# Designing a minibinder against dCTP deaminase

The target was dCTP deaminase from a Euryarchaeota archaeon, an enzyme of nucleotide metabolism that converts dCTP to dUTP.

Target sequence: MILGRRAVLELIESGDIRIDPFDSSALGPASYDVALGCKFRIFDRFEEFIDIRDDSFDPAVYGEVVDTGGGPIEILPGQLVLGITRERITLSNRVMGWISGRSRFARVGLLVHVSSNLIQPGVSNHQILEIVNLSPRPIRLWPGARIAQVVFEEVRGAEEGGADRRYFYQDSP

The starting design was a helical minibinder of 71 residues: SELDELLDEAERLVREPGRGISRDAIYDAYRKILAVSSRRNAVEVHRALQIFKFTGNEERFYRTIDEVRRR

Modelled complex:
Amino acid sequence: MILGRRAVLELIESGDIRIDPFDSSALGPASYDVALGCKFRIFDRFEEFIDIRDDSFDPAVYGEVVDTGGGPIEILPGQLVLGITRERITLSNRVMGWISGRSRFARVGLLVHVSSNLIQPGVSNHQILEIVNLSPRPIRLWPGARIAQVVFEEVRGAEEGGADRRYFYQDSP
Amino acid sequence: SELDELLDEAERLVREPGRGISRDAIYDAYRKILAVSSRRNAVEVHRALQIFKFTGNEERFYRTIDEVRRR
Repeated sequence: MILGRRAVLELIESGDIRIDPFDSSALGPASYDVALGCKFRIFDRFEEFIDIRDDSFDPAVYGEVVDTGGGPIEILPGQLVLGITRERITLSNRVMGWISGRSRFARVGLLVHVSSNLIQPGVSNHQILEIVNLSPRPIRLWPGARIAQVVFEEVRGAEEGGADRRYFYQDSP
Repeated sequence: SELDELLDEAERLVREPGRGISRDAIYDAYRKILAVSSRRNAVEVHRALQIFKFTGNEERFYRTIDEVRRR
């Protein structure tokens, strides 16, 4: 069952949802707009092809992380970069989330996708964003822009003794 | 060649003390290279300058420039 504004606020008070930092103006009727952070991965390795064999694949080897320090990043037509959310989202085993881009920005060719839009119960991490510019123009993208959104859902049949949140830690794109 | 001259200009942006590379200079380098060379070369130089702007990693920048020159 999707959690509305009031239910999300109650679960924040109970500690089942933590959004750090939290901005109440970003909480809508059924979703929370998450902000873009300052760190990005720029893909600059120019191998003939990318070789994907199994789950040991590590996309980090194809690019370098930069920190813009709050300044914008410019994304060329056709360029993929990784970003990360400003917020750390911490969920108890009773709550999960779905994350997606926002149509407002997709309409100018800024595609924001999370390769898995499932935020597992029991995590405490930032979300990595796959950001693509499909417009014919460079896009200037500022940290703090709320380019993605999260819908929270209650997990029916949640299990006790869920995974240690430290094993789901993610601070860099 | 025209490409070599533009690559030399990009290297000068990296070497100039006390200024930091402007976003306009990075985009300008991209446009100039695109006009005389491949899109691949222009994109690679743009990415190298952008990474350098935020990291200061000279070694990574010069590696990319050397690869472009060898093509």

The site on the target combined strands and loops. It offered nonpolar side chains (I42, F46, V66, P72, L76 and P138) interspersed with acidic ones (D44, E64 and E74) and basic ones (R45 and R140).

All complexes described here were computer models, and the binding outcomes were predictions drawn from them, not measurements. Each mutant carried one substitution in the binder and was compared with the current lead, the best design up to that point.

## R23L

Binder R23, in helix 2, lay against target P72 and E74 and hydrogen-bonded to the P72 backbone. Honestly, the R23L mutant looked like a large improvement in predicted binding, and it became the current lead.

Leucine still touched P72 and E74, and added both packing and a backbone hydrogen bond with target R140. Nearby, binder D24 formed a salt bridge with R140, while binder Y27 and H46 engaged target E74. Removing a positive charge probably let the helix settle beside R140, with leucine covering the nonpolar parts of the surrounding side chains.

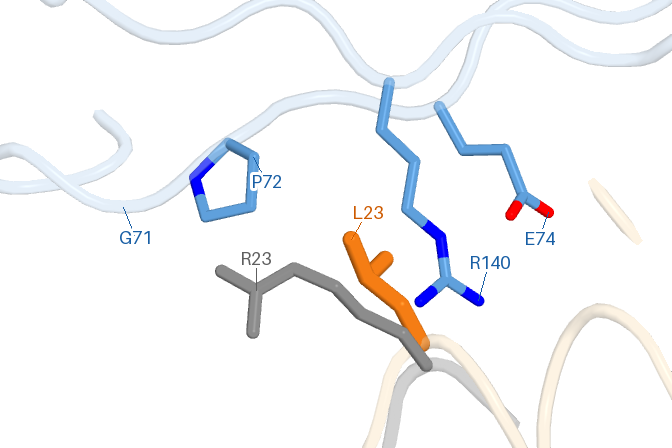
R23L is shown with the old side chain in gray, the new one in orange, and target G71, P72, E74 and R140 in blue. Here and below, any dashes link polar atoms that lie close in one sampled model; a bond that most other predictions lack is treated as absent in the text.

## P17L

Binder P17 sat in a loop and had no lasting contact with the target. The P17L variant's predicted grip was about as tight as before, and the substitution was not kept.

Leucine made no steady contact either, so the position was probably too remote to matter much.

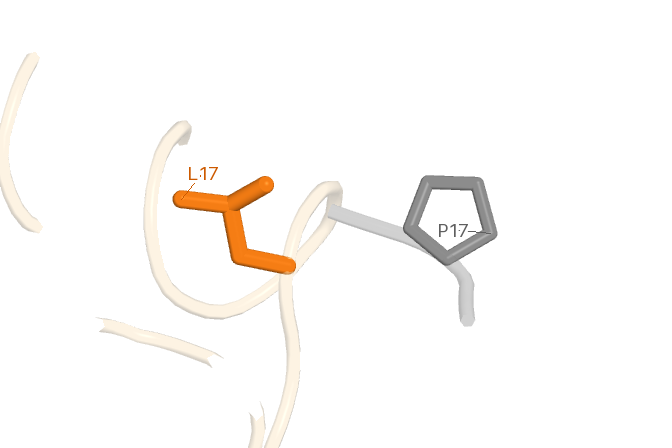
P17L is shown with the old binder laid onto the new pose and no target residue near enough to draw.

## H46Y

Binder H46, in helix 3, hydrogen-bonded to target E74 and rested against both E74 and L76. With H46Y applied, predicted binding was sharply reduced.

Tyrosine bonded to the side chain and backbone of E74 and still touched L76, but binder Y27 and Q50 no longer packed against E74. The larger ring may have crowded its neighbors out of a shared surface.

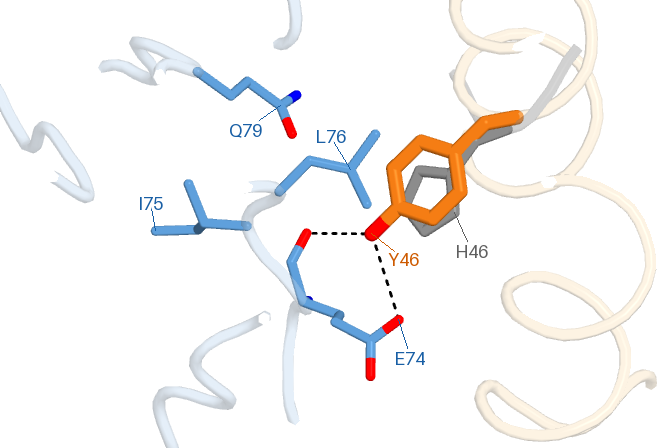
H46Y is shown with target E74, I75, L76 and Q79.

## I51R

Binder I51, also in helix 3, lay against target I42, D44 and E64. I51R was worth a look because it was predicted to impair binding severely.

Arginine formed salt bridges with D44 and E64, yet both it and binder Q50 lost touch with target I42. Salt bridges carry a cost in displaced water, and these apparently could not repay the loss of nonpolar packing.

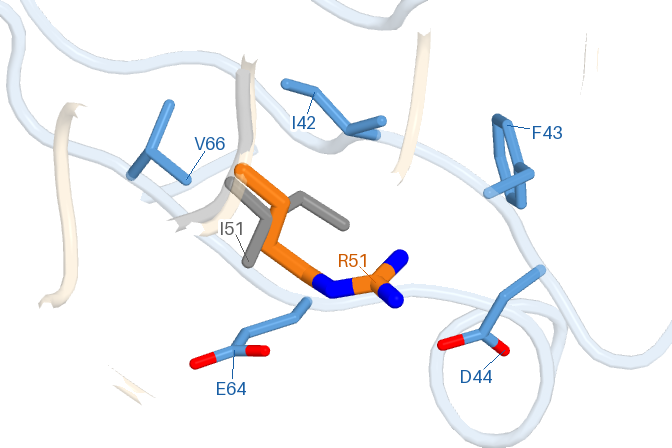
I51R is shown with target I42, F43, D44, E64 and V66.

## F54Q

Binder F54, further along helix 3, covered target V66 and T68. Honestly, the F54Q mutant looked like a long step backward in the prediction.

Glutamine reached the same residues, so the contacts alone did not explain the drop. A flexible, polar amide probably covered this patch much less well than a broad aromatic ring.

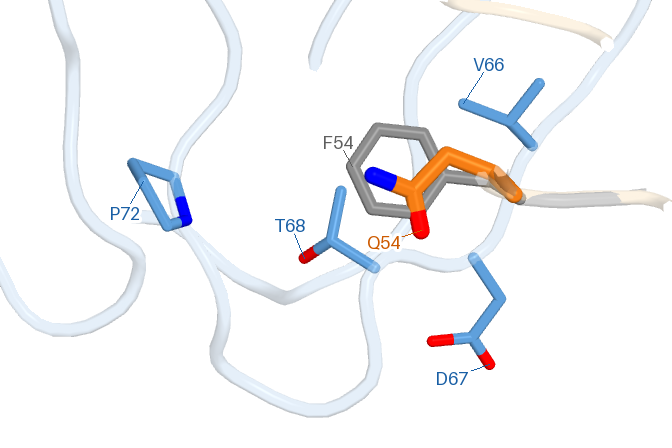
F54Q is shown with target V66, D67, T68 and P72.

## R47A

Binder R47, in helix 3, stretched across target I42, F43 and D44 and hydrogen-bonded to the F43 backbone. The R47A variant's predicted grip was tighter than before, and the current lead became R23L/R47A.

Alanine touched only D44. However, binder R40 and E44 gained hydrogen bonds to the backbone of target F46, and binder V43 settled against that residue. A small side chain seemingly let the helix and the target loop fit together better.

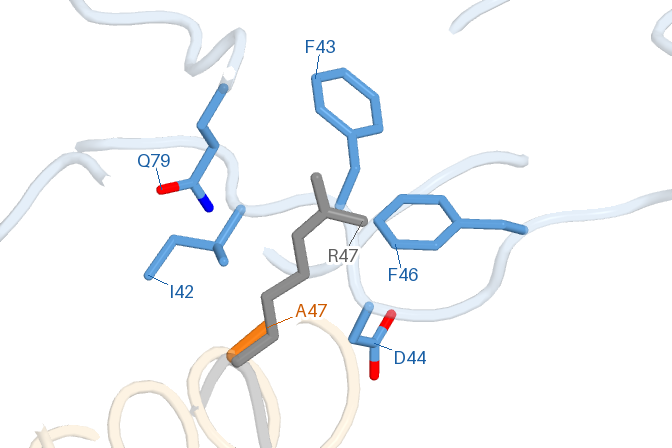
R47A is shown with target I42, F43, D44, F46 and Q79.

## E67Q

Binder E67, in helix 4, leaned against target R45. With E67Q applied, binding was presumably maintained, and the current lead stayed as it was.

Glutamine hydrogen-bonded to R45. Losing the negative charge had little apparent cost, which suggested that this contact contributed little.

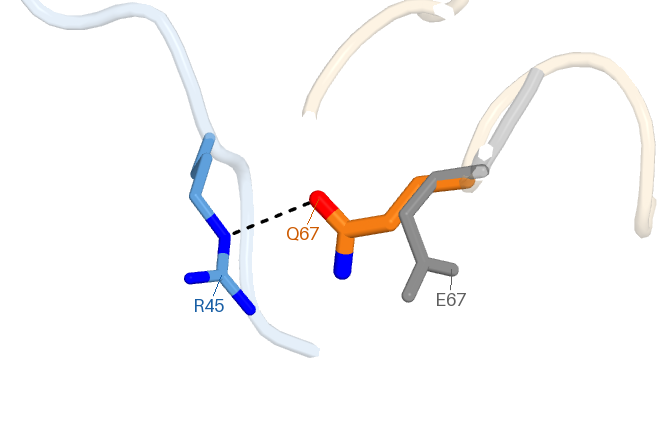
E67Q is shown with target R45.

## I51N

In the current lead, binder I51 touched target V66 as well as I42, D44 and E64. I51N was instructive because it impaired predicted binding.

Asparagine stayed against I42 and V66 and hydrogen-bonded to D44 and the I42 backbone, while binder N57 picked up target E64. As with arginine, new polar bonds seemed a poor exchange for isoleucine's nonpolar surface.

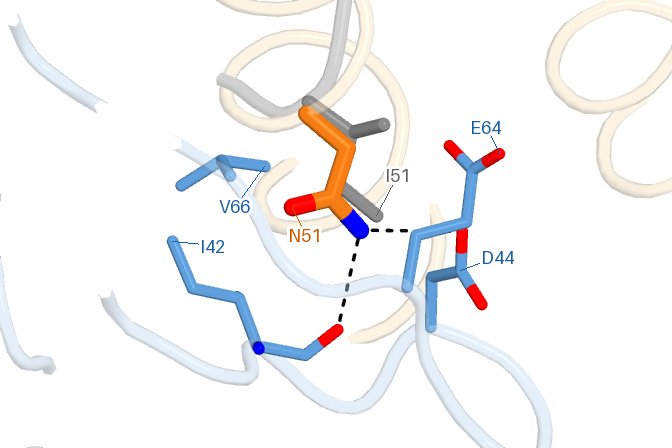
I51N is shown with target I42, D44, E64 and V66.

## Y30V

Binder Y30, in helix 2, rested on target L76. Honestly, the modeled Y30V mutant looked like a step backward.

Valine only grazed L76, and binder V43 lost its contact there too. Binder E44 also lost its bond to the target F46 backbone. The shorter side chain probably left L76 poorly covered and loosened the neighboring helix.

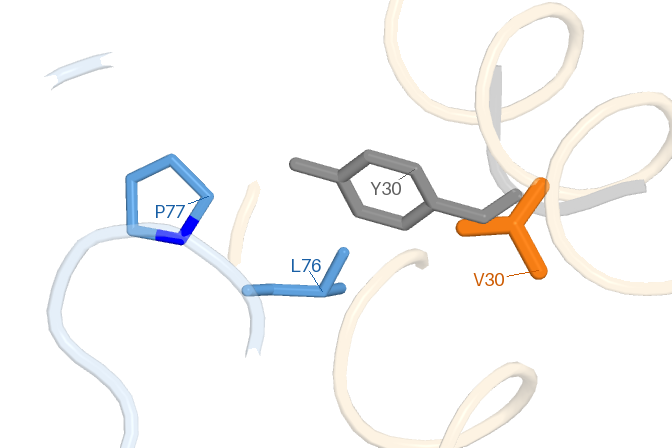
Y30V is shown with target L76 and P77.

## D24Y

Binder D24, in helix 2, formed a salt bridge with target R140. The D24Y variant's computed grip was looser than before.

Tyrosine found no stable partner on the target, and the bond from binder E44 to target F46 disappeared again. The simplest inference was that the charge pair helped anchor this end of helix 2.

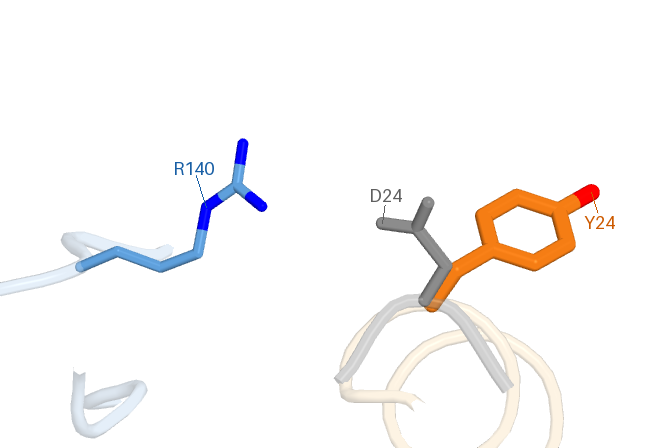
D24Y is shown with target R140.

## Q50R

Binder Q50, in helix 3, touched target I42 and E74 and hydrogen-bonded to the E74 backbone. With Q50R applied, binding was expected to be greatly reduced.

Arginine made a salt bridge with E74 and touched target I73, but gave up I42 and the backbone bond. Binder L23 also stopped packing against target E74 and R140. The longer side chain likely disturbed a close fit that glutamine suited.

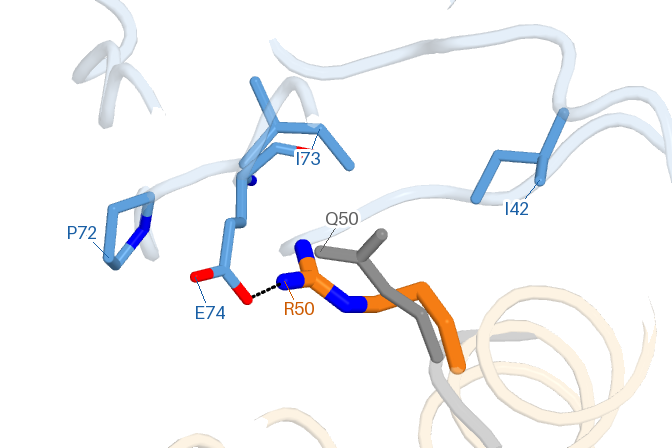
Q50R is shown with target I42, P72, I73 and E74.

## F54Y

Binder F54 lay over target V66 and T68. F54Y was worth a look because it hardly moved predicted binding, and it was not carried forward.

Tyrosine kept those contacts, reached target G71 and hydrogen-bonded to the target P72 backbone. Together with F54Q, this suggested that the aromatic ring did the work, while the hydroxyl was merely tolerated.

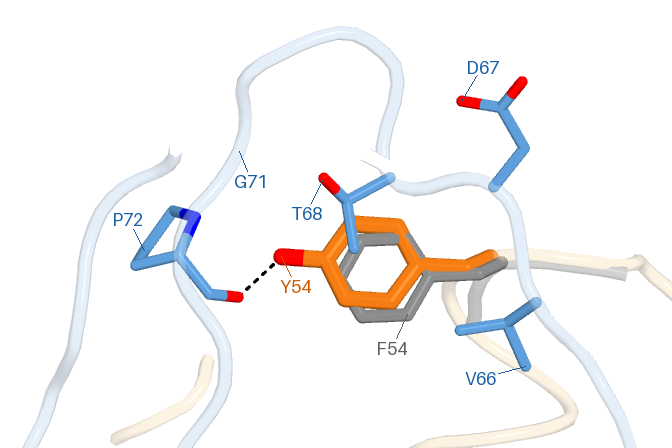
F54Y is shown with target V66, D67, T68, G71 and P72.

## A47L

Binder A47 touched only target D44. Honestly, the A47L mutant looked like a setback for predicted binding.

Leucine reached target F46 as well as D44, but binder R40 and E44 lost their hydrogen bonds to the F46 backbone. Those bonds had also been missing just before R47 was replaced, so bulk here probably held the loop away, whether the side chain was charged or nonpolar.

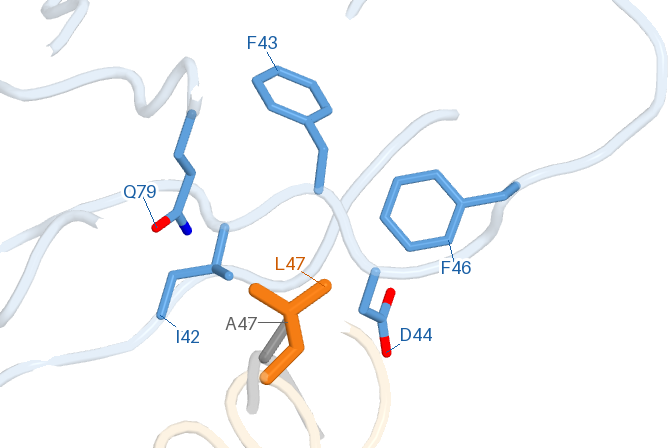
A47L is shown with target I42, F43, D44, F46 and Q79.

## R60Y

Binder R60, in helix 4, formed salt bridges with target D44 and E64. The R60Y variant's modeled grip was looser than before.

Tyrosine touched both acids and hydrogen-bonded to D44, but could not balance their charge. This acidic pair apparently favored a positive partner at position 60, although one at position 51 had fared badly.

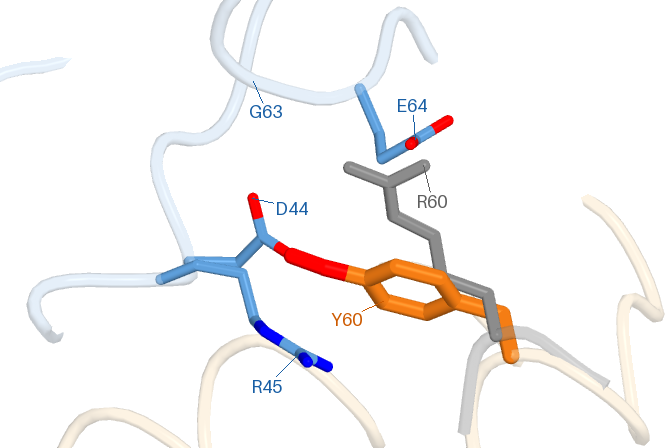
R60Y is shown with target D44, R45, G63 and E64.

## Q50H

Binder Q50 spanned target I42 and E74, with a hydrogen bond to the E74 backbone. With Q50H applied, binding was presumably reduced.

Histidine preserved these contacts and added target I73, so they did not account for the loss. A rigid ring may have fitted less comfortably than glutamine, though the predicted penalty was milder than for arginine.

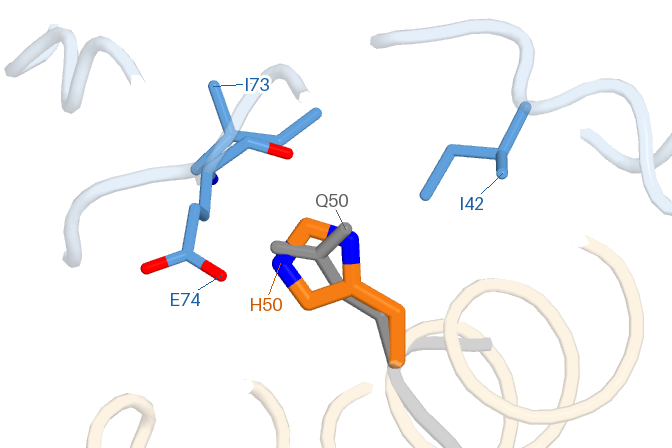
Q50H is shown with target I42, I73 and E74.

## E67R

Binder E67 had target R45 as its only partner. E67R was informative because it left predicted binding about where it was, and the current lead was retained.

Arginine hydrogen-bonded to the target D44 backbone while placing its positive charge near R45, effects that may have offset each other. With acidic, neutral and basic residues all faring alike, position 67 appeared to be peripheral.

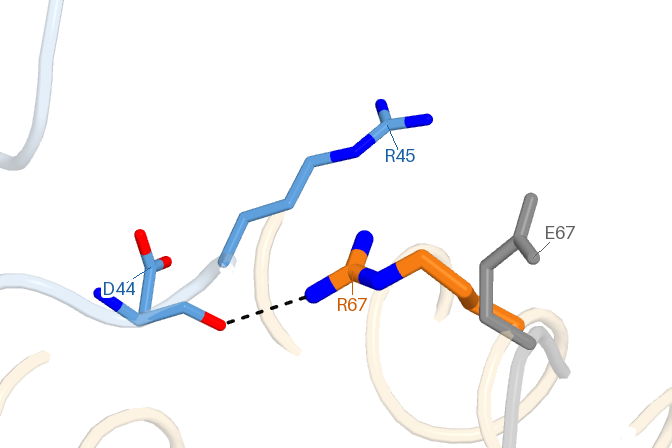
E67R is shown with target D44 and R45.

## I51W

Binder I51 nestled among target I42, D44, E64 and V66. Honestly, the I51W mutant looked like a step backward in the model.

Tryptophan kept I42, D44 and E64 but lost V66. Binder A47 came away from target D44, and binder R40 lost its bond to target F46. A new salt bridge between binder R71 and target E47 evidently did not compensate. Across its substitutions, position 51 seemed to need a compact shape as well as nonpolar character.

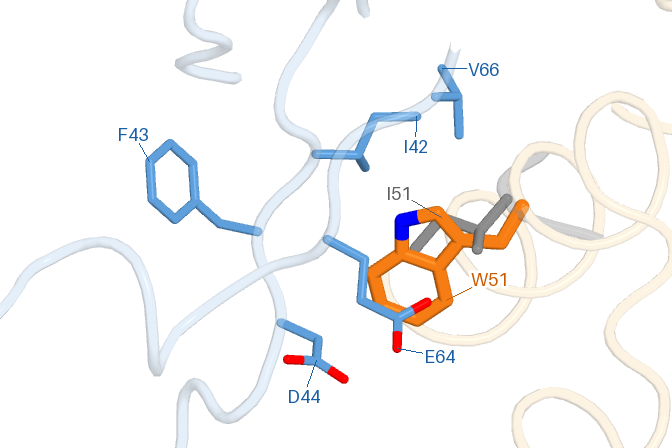
I51W is shown with target I42, F43, D44, E64 and V66.

## L23E

Binder L23 packed against target P72, E74 and R140 and made a backbone hydrogen bond with R140. The L23E variant's predicted grip was looser than before.

Glutamate kept P72 and the backbone bond, but no longer packed against E74 or R140 and formed no salt bridge. Since arginine had also done worse than leucine, a nonpolar residue probably suited this spot between opposite charges better than either charge did.

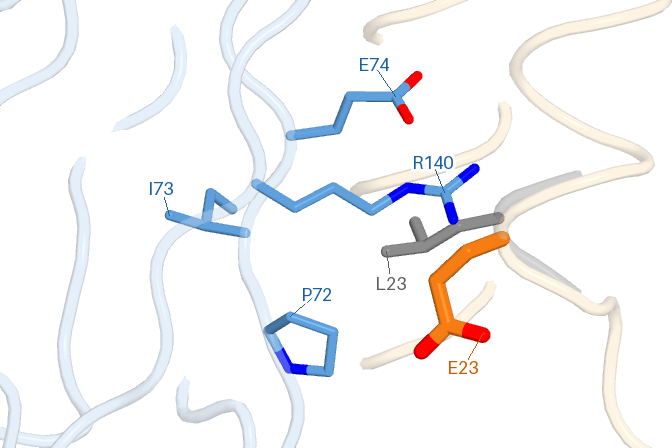
L23E is shown with target P72, I73, E74 and R140.

## The final design

The best design overall was R23L/R47A, predicted to bind far better than the starting design, with a confidently modeled interface.

Final sequence: SELDELLDEAERLVREPGRGISLDAIYDAYRKILAVSSRRNAVEVHAALQIFKFTGNEERFYRTIDEVRRR

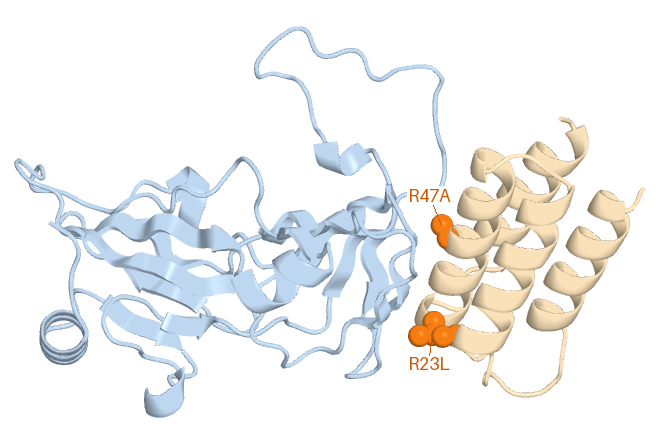
The whole final complex is shown with the target in pale blue, the binder in pale orange, and the side chains that differ from the start as orange spheres.

## What this target wants from a binder

On binder helix 2, the predictions favored leucine at position 23 against target P72, E74 and R140, aspartate at 24 to pair with R140, and a large side chain such as tyrosine at 30 to cover target L76.

On helix 3, they favored histidine at 46 and glutamine at 50 around target E74, a compact nonpolar isoleucine at 51 over target I42 and V66, and an aromatic ring at 54 over target V66 and T68. Position 47 did best when small, apparently allowing binder R40 and E44 to bond to the target F46 backbone. On helix 4, arginine at 60 was favored opposite target D44 and E64, while position 67, like loop position 17, tolerated the changes tried.

The predictions argued against charge at 23, extra bulk at 46, 47, 50 or 51, and trading the nonpolar packing at 51 or 54 for polar side chains. A new salt bridge or hydrogen bond was generally a poor bargain when it cost the packing around it.